# Substitutions in a nanobody designed against FliT

The target was the flagellar protein FliT from Piscirickettsiaceae.

Target sequence: MSNKAVKTYMSSIAKDQLILLSHSKNMLLLAQQHKFAELEVLQKQWQPLLEKMLNRYGEQLNIVRAVLLEDAQQMERVLLASQAELGQHFLQSVKANKSVRKYVEP

Starting nanobody, numbered sequentially rather than by an antibody scheme: QVQLVESGGGLVQPGGRLRLSCAASGFTFSMAVMQWYRQSPGTERELVAAIGTRGGITDYGDSVKGRFTISRDNAKTTVYLEMNSLKPEDTATYYCSAYLHVSDYWGRGTQVTVSS

A model of the two together, with the target as the first chain:
């Protein structure tokens, strides 16, 4: 596919960068809202989208790389905090119910 | 189902202004990249403006930079195009578009005609 066809009516690099930034933020927001089913859908789409854009633009995407990395790091922190919160709630349940204790220990 | 309904087009004199609106329904508006495209007869559709979901980040076609402003109101699920200093070259059908989950959706378009 020629670069002319892309520039004429498909999209510019600036629009594709805006798409990447939006998809990344949408994933972070879904994680923060604990909407994990919706997050899973977007995460499945993320890798092919990112690979497509890297193939198309290469190092021209470096300008958005720091923002995308920061989003990923924030999402990791949010997901780890969610696991810790679930762990705390589970431990409180175990204290209230002795029959569950056998199941929790590794 | 996705619906995009454009309005606000019409006939205007050179140097005039118009504000286009696109009312959206049937999808999570706050997660969509919203766009305006335009097309004149015998030409390809061209990007006029786009607005993302992050901090109001926008993109404009070179021929409209400084004259047109895209904005969105997520509470009203509406995207706008403010067009100032209109030129005959801006005469086209203007289309609203939504990019959501790697898919594009299109409205039917609204006509803008700039002539004396």
């Amino acid at each position: 596919m020629s670069n002319k066809a892309v520039k004429t009516y498909m999209s510019s690099i600036a629009k594709d960068q805006l798409i990447l930034l939006s998809h990344s933020k949408n994933m972070l927001l879904l994680a923060q809202q604990h909407k994990f089913a919706e997050l899973e859908v977007l995460q499945k789409q993320w890798q092919p989208l990112l690979e497509k854009m890297l193939n198309r633009y290469g190092e021209q995407l470096n300008i958005v790389r720091a923002v995308l990395l920061e989003d990923a790091q924030q999402m990791e922190r949010v997901l780890l905090a969610s696991q810790a919160e679930l762990g705390q709630h589970f431990l409180q349940s175990v204290k209230a119910n002795k029959s569950v204790r056998k199941y929790v220990e590794p | 189902q996705v619906q995009l309904v454009e309005s606000g087009g019409g006939l205007v004199q050179p140097g005039g202004r118009l504000r286009l609106s696109c009312a959206a329904s049937g999808f999570t508006f706050s997660m969509a990249v919203m766009q305006w495209y335009r097309q004149s007869p015998g030409t390809e559709r061209e990007l006029v403006a786009a607005i993302g979901t992050r901090g109001g980040i926008t993109d404009y076609g070179d021929s409209v930079k400084g004259r047109f402003t895209i904005s969105r109101d997520n509470a009203k699920t509406t995207v706008y195009l403010e067009m100032n200093s209109l030129k005959p070259e801006d005469t086209a059908t203007y289309y609203c578009s939504a990019y959501l989950h790697v898919s594009d959706y299109w409205g039917r378009g609204t006509q803008v005609t700039v002539s004396s």

Nothing was measured in the lab; all structures and binding effects here are computed predictions.

## Trial 1: G52A

With G52A, the modelled interface deteriorated sharply. Gly52, in the nanobody's CDR2 loop, had only grazed the target's Leu18 and Ser22. Alanine packed against Leu18, but the pose shifted: the nanobody's Val33 lost its own contact with Leu18, and its Thr53 lost a hydrogen bond to the target's Asn26. Even a methyl group seemed too much for this spot.

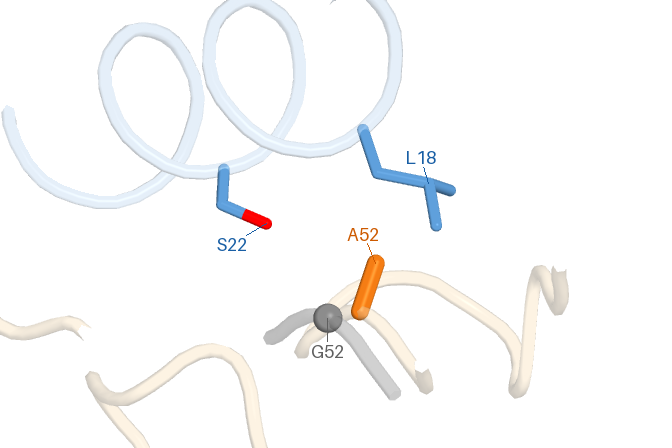
G52A beside the target's Leu18 and Ser22, with the old side chain in gray, the new one in orange and target residues in blue. Each close-up shows one of several predicted models, with close polar atoms joined by dashes; the text goes by what most predictions agree on, which may be fewer bonds.

## Trial 2: T53D

T53D ranked about level with the starting design and was not kept. Thr53, in CDR2, had hydrogen-bonded to the target's Ser22, Lys25 and Asn26. In a shifted pose, aspartate gave up Asn26, kept bonds to Ser22 and Lys25, and added a salt bridge to that lysine. The nanobody's Ser30 and Met31 also gained backbone hydrogen bonds. One polar network apparently replaced another of similar value.

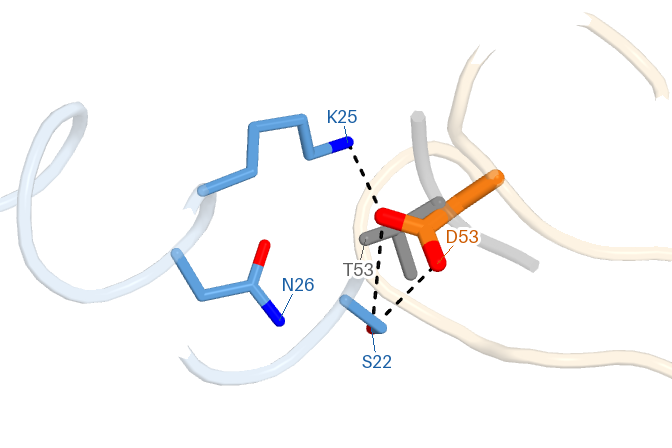
T53D with the target's Ser22, Lys25 and Asn26.

## Trial 3: G52E

The predicted effect of G52E was strongly negative. No reliable pose emerged, so there were no new contacts to interpret. Since alanine had already fared badly here, a long, charged glutamate probably could not fit where glycine lay against the target's Leu18 and Ser22.

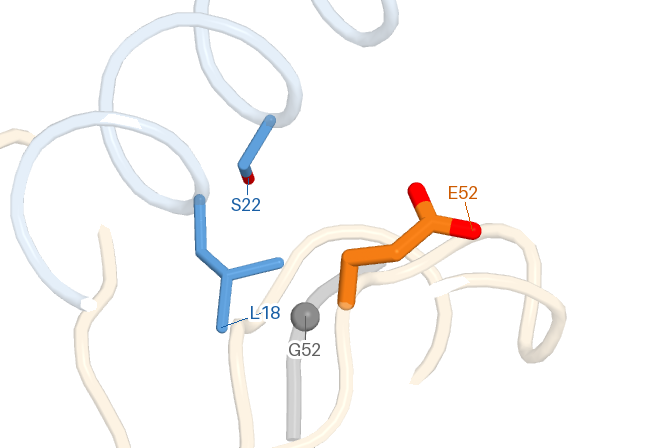
G52E near the target's Leu18 and Ser22.

## Trial 4: I57L

I57L ranked higher and became the working design. In CDR2, Ile57 had packed against the target's Leu18, whereas leucine only brushed Leu18 and Leu21. Elsewhere, the nanobody's framework residue Arg45 picked up a contact with the target's Tyr9. Moving the side chain's branch point outward may have suited this hydrophobic patch, although such light contacts did not clearly explain the gain.

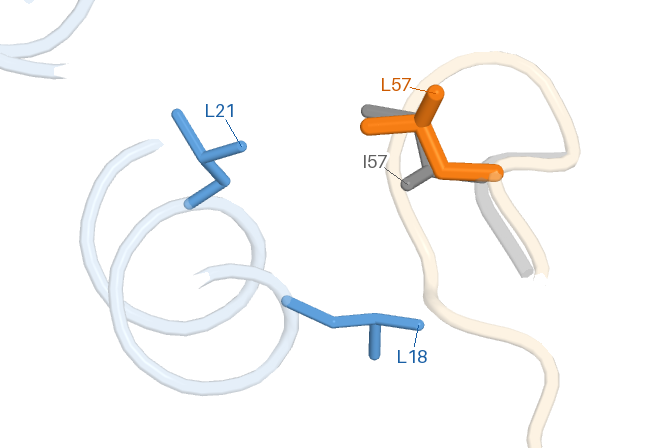
I57L alongside the target's Leu18 and Leu21.

## Trial 5: D59W

D59W was expected to hurt binding. Asp59, also in CDR2, had hydrogen-bonded to the target's Ser12 and packed against Ala14. Tryptophan kept only the Ala14 contact. The nanobody's Met31 reached the target's Leu42, while its Arg45 left Tyr9. The large ring seemed to offer little new packing in exchange for the lost hydrogen bond.

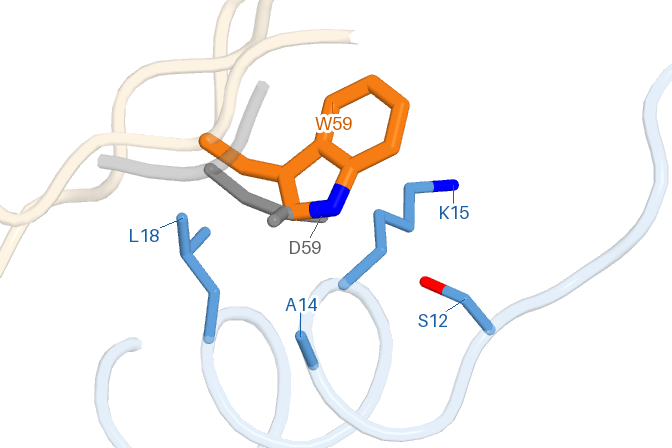
D59W with the target's Ser12, Ala14, Lys15 and Leu18.

## Trial 6: A50L

A50L ranked lower than the working design. Ala50, at the start of CDR2, had made only glancing contact with the target's Leu18. Leucine packed against both Lys15 and Leu18, but the nanobody lost the hydrogen bond from its Asp59 to Ser12 and the contact from its Arg45 to Tyr9. The extra bulk may have disturbed the fit around it.

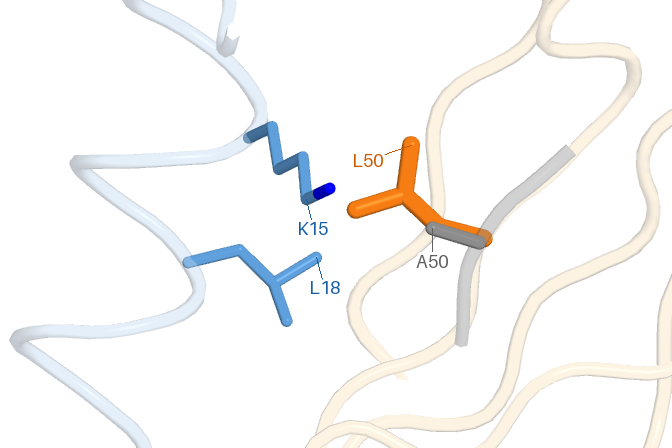
A50L facing the target's Lys15 and Leu18.

## Trial 7: Q35E

Q35E made essentially no predicted difference, and glutamine stayed. Gln35, at the end of CDR1, had packed against the target's Lys15 and hydrogen-bonded to it. Glutamate kept the packing and formed a salt bridge. A charged group is costly to pull out of water, which may be why the ion pair did no better than the neutral bond.

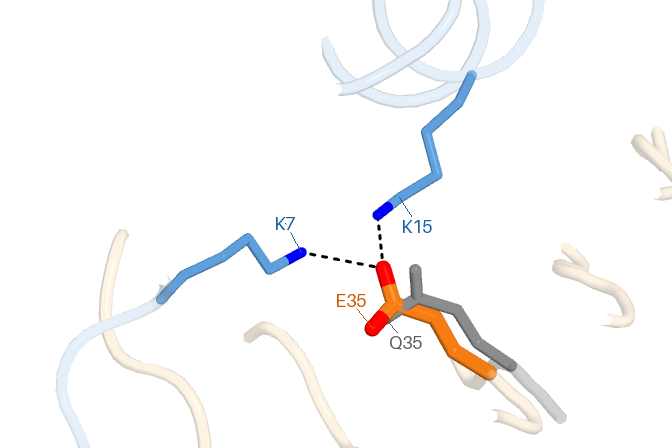
Q35E with the target's Lys7 and Lys15.

## Trial 8: M31L

M31L ranked far lower, and the complex could no longer be modelled with confidence. Met31, in CDR1, had packed against the target's Asn26 and Leu30, with its backbone hydrogen-bonded to Asn26. Leucine is similarly hydrophobic but shorter and branched, so methionine's reach and flexibility may have mattered. Without a dependable pose, that remained a guess.

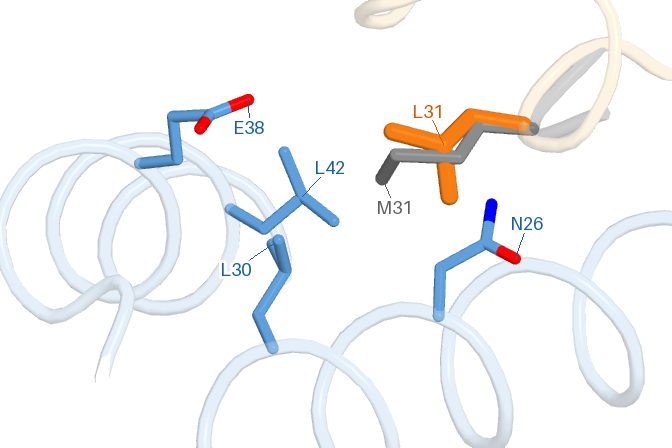
M31L laid onto the earlier design's pose, with the target's Asn26, Leu30, Glu38 and Leu42.

## Trial 9: A50R

The modelled interface deteriorated with A50R. Where alanine had just skimmed the target's Leu18, arginine packed against Leu18 and Lys15, placing its positive charge near the lysine's. The pose shifted, and the nanobody's Gln35 and Tyr37 both lost their hydrogen bonds to Lys15, although its Thr53 gained a backbone bond to Lys25. Crowding was a likely cause, as with leucine, perhaps joined here by charge repulsion.

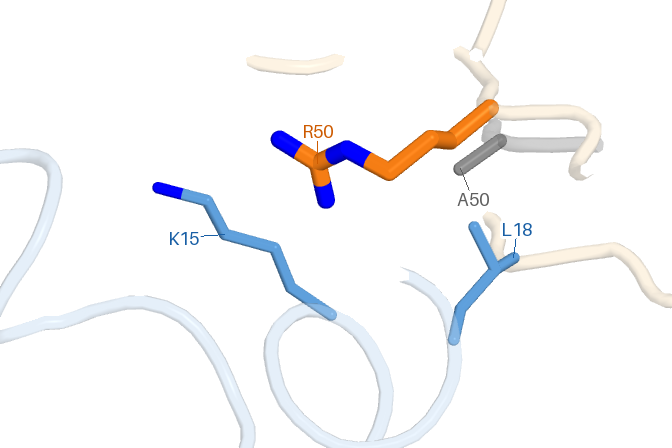
A50R next to the target's Lys15 and Leu18.

## Trial 10: T53A

For T53A, the predicted effect was negative. Alanine preserved threonine's packing and backbone hydrogen bond with the target's Ser22, but lost the bond to Asn26. The nanobody's Met31 and Val33 also let go of Leu30 and Leu18, respectively, while its Arg54 gained Leu29. Given that aspartate had been tolerated, this position appeared to need a side chain capable of polar interactions.

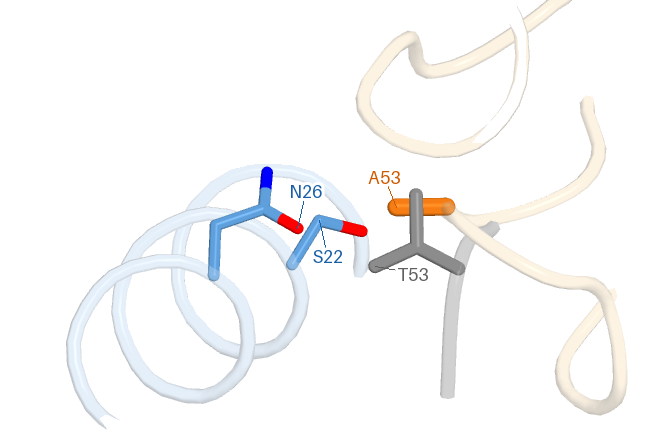
T53A with the target's Ser22 and Asn26.

## Trial 11: L57R

L57R was expected to hurt binding considerably. Arginine packed against the target's Leu18 and Leu21, which leucine had touched only lightly. However, the nanobody's Thr53 lost hydrogen bonds to Ser22 and Asn26, and its Arg45 lost contact with Tyr9. A long, charged side chain probably sat poorly on this nonpolar patch and unsettled the rest of the loop.

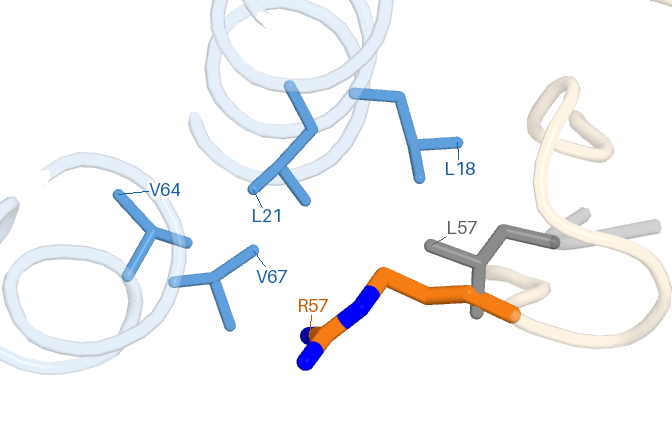
L57R among the target's Leu18, Leu21, Val64 and Val67.

## Trial 12: D59E

D59E left the ranking about where it was and was not adopted. The longer acid still packed against the target's Ala14 but dropped aspartate's hydrogen bond to Ser12. The contact between the nanobody's Arg45 and the target's Tyr9 also disappeared. Neither interaction seemed essential, which suggested that tryptophan's poor showing here had owed more to its size or shape.

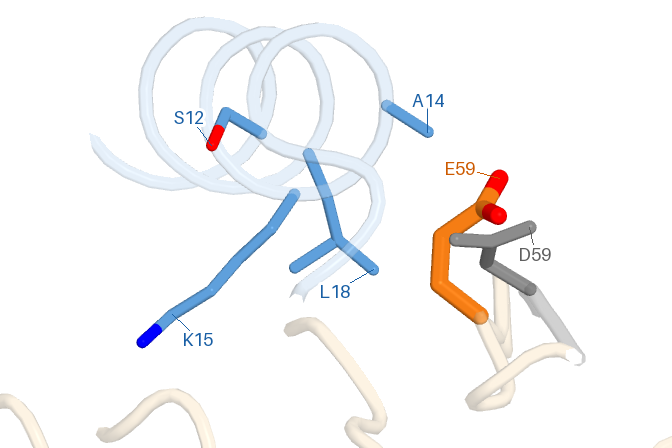
D59E near the target's Ser12, Ala14, Lys15 and Leu18.

## Trial 13: I51V

The predicted effect of I51V was neutral, so isoleucine remained. Both residues sat at the fringe of the target's Leu18 from their place in CDR2. The nanobody's Arg45 again lost Tyr9 without an evident penalty. Trimming one carbon from a side chain so little involved in the interface apparently changed little.

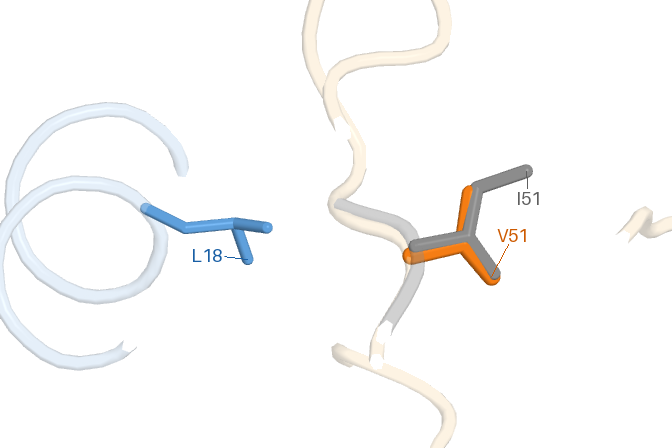
I51V and the target's Leu18.

## Trial 14: D59I

With D59I the modelled interface improved, and the substitution joined I57L in the working design. Isoleucine gave up the hydrogen bond to the target's Ser12, but extended the packing from Ala14 to Lys15 and Leu18. The nanobody's Met31 gained Leu42 and its Arg45 lost Tyr9, though both had also happened with tryptophan. The likelier explanation was local: a compact hydrophobic side chain fitted against alanine, leucine and the nonpolar stem of lysine better than either acid or the bulky ring.

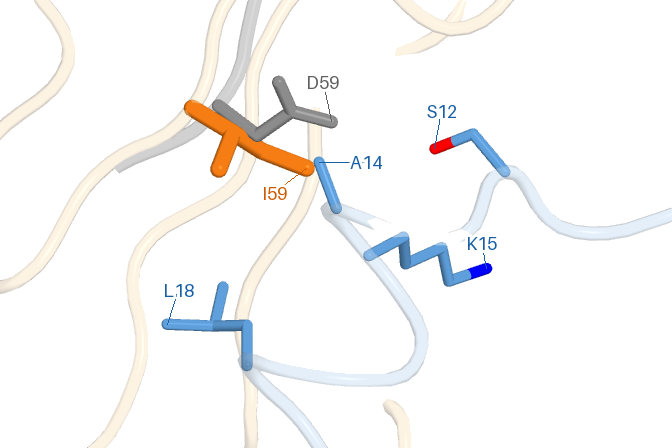
D59I with the target's Ser12, Ala14, Lys15 and Leu18.

## Trial 15: G52D

G52D ranked far below the updated working design. Aspartate packed against the target's Leu18, which glycine had merely grazed, and the nanobody's Leu57 settled onto Leu18 too. Next door, however, its Thr53 lost both packing and hydrogen bonds with the target's Ser22. Together with the alanine and glutamate results, this suggested that the loop needed glycine's small size or backbone freedom to lie close to the helix.

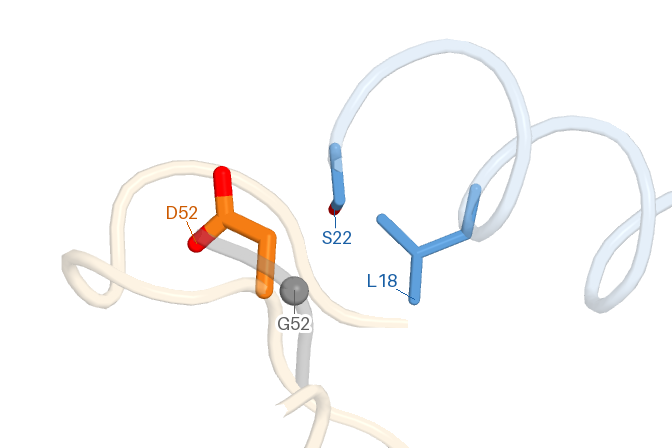
G52D beside the target's Leu18 and Ser22.

## Trial 16: Y99F

Y99F had a large negative predicted effect. Tyr99, in CDR3, had packed against the target's Ile19, and phenylalanine did the same, though the pose shifted. The only chemical difference was the missing hydroxyl, which had shown no hydrogen bond to the target. The contacts did not account for so large a drop.

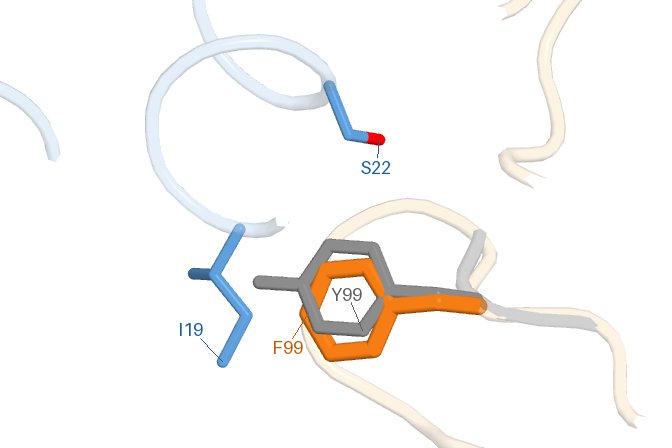
Y99F with the target's Ile19 and Ser22, the old nanobody laid onto the new pose.

## Trial 17: H101Y

H101Y was expected neither to help nor to hurt, and was not carried forward. In the working design, His101 of CDR3 lay in loose contact with the target's Leu42 and Gln45. Tyrosine packed against Leu42 and made a backbone hydrogen bond to Gln45. This part of the interface seemed to have room for a larger ring without rewarding it.

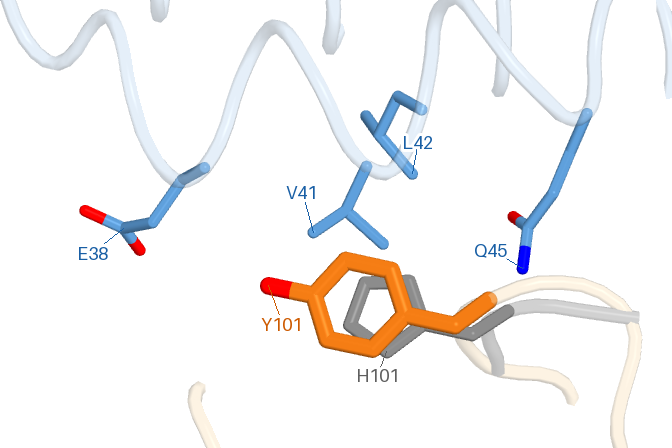
H101Y near the target's Glu38, Val41, Leu42 and Gln45.

## Trial 18: A50F

The modelled interface deteriorated severely with A50F, leaving no trustworthy pose. Alanine had sat just within reach of the target's Leu18, and both leucine and arginine had already ranked lower in its place. A rigid aromatic ring was probably harder still to accommodate in that narrow space.

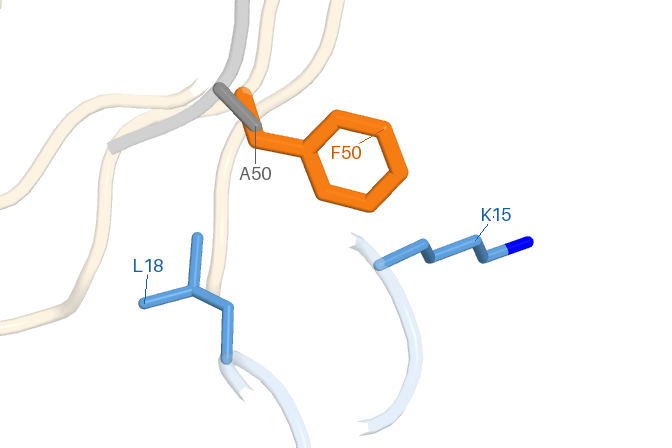
A50F with the target's Lys15 and Leu18.

## Trial 19: R54L

R54L ranked lower than the working design. Arg54, in CDR2, had packed against the target's Leu21, Lys25 and Val67, hydrogen-bonded to the Leu21 backbone and formed a salt bridge with Asp71. Leucine kept none of this and packed against Asn26 instead. As the pose shifted, the nanobody's Met31 lost Asn26 and Leu42, while its Val33 and Tyr37 found new contacts. Arginine's long stem and charged tip had probably anchored the loop together.

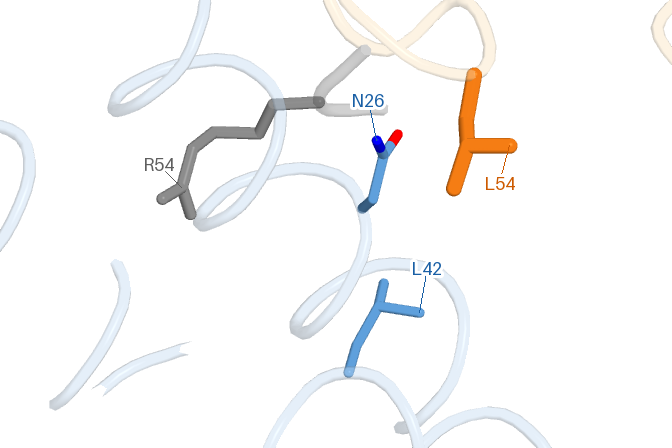
R54L with the target's Asn26 and Leu42, the old nanobody laid onto the new pose.

## The final design

The best design was I57L+D59I, which ranked higher than the starting nanobody and had a confidently predicted interface.

Final sequence: QVQLVESGGGLVQPGGRLRLSCAASGFTFSMAVMQWYRQSPGTERELVAAIGTRGGLTIYGDSVKGRFTISRDNAKTTVYLEMNSLKPEDTATYYCSAYLHVSDYWGRGTQVTVSS

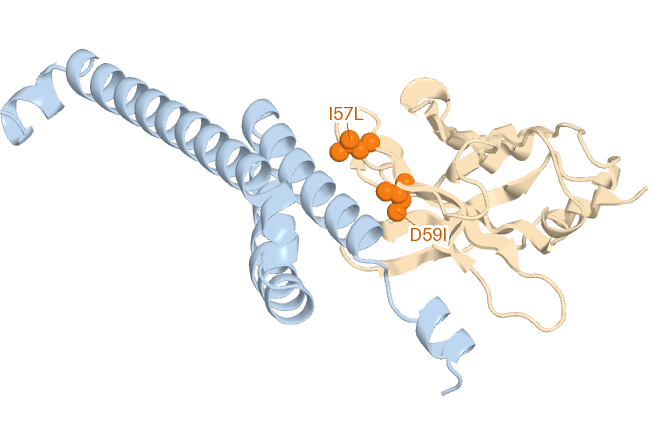
The whole final complex, with the target in pale blue, the nanobody in pale orange and the side chains that differ from the start as orange spheres.

## What FliT wants from a binder

The predictions favored a close fit along the target helix running from Ala14 to Leu30. Around its Leu18, that meant medium-sized aliphatic side chains at nanobody positions 57 and 59, leucine and isoleucine respectively, with small residues between the two proteins: alanine at 50 and glycine at 52. Every enlargement tried at 50 or 52 ranked lower, even when it added contacts.

The target's polar groups were best left with partners. Its Lys15 was hydrogen-bonded by the nanobody's Gln35 and Tyr37, with glutamate about as good at 35. The stretch from Ser22 to Asn26 favored threonine or aspartate at nanobody position 53, and the site formed by Leu21, Val67 and Asp71 favored arginine at 54.

The models also favored keeping the nanobody's Met31 against the target's Asn26, Leu30 and Leu42, and its Tyr99 against Ile19, since even conservative replacements carried large predicted costs. Nanobody positions 51 and 101 were more forgiving of the substitutions tried. The things to avoid were bulk at 50 and 52, a large ring at 59, and positive charge beside the target's Lys15 or on its Leu18 and Leu21 patch.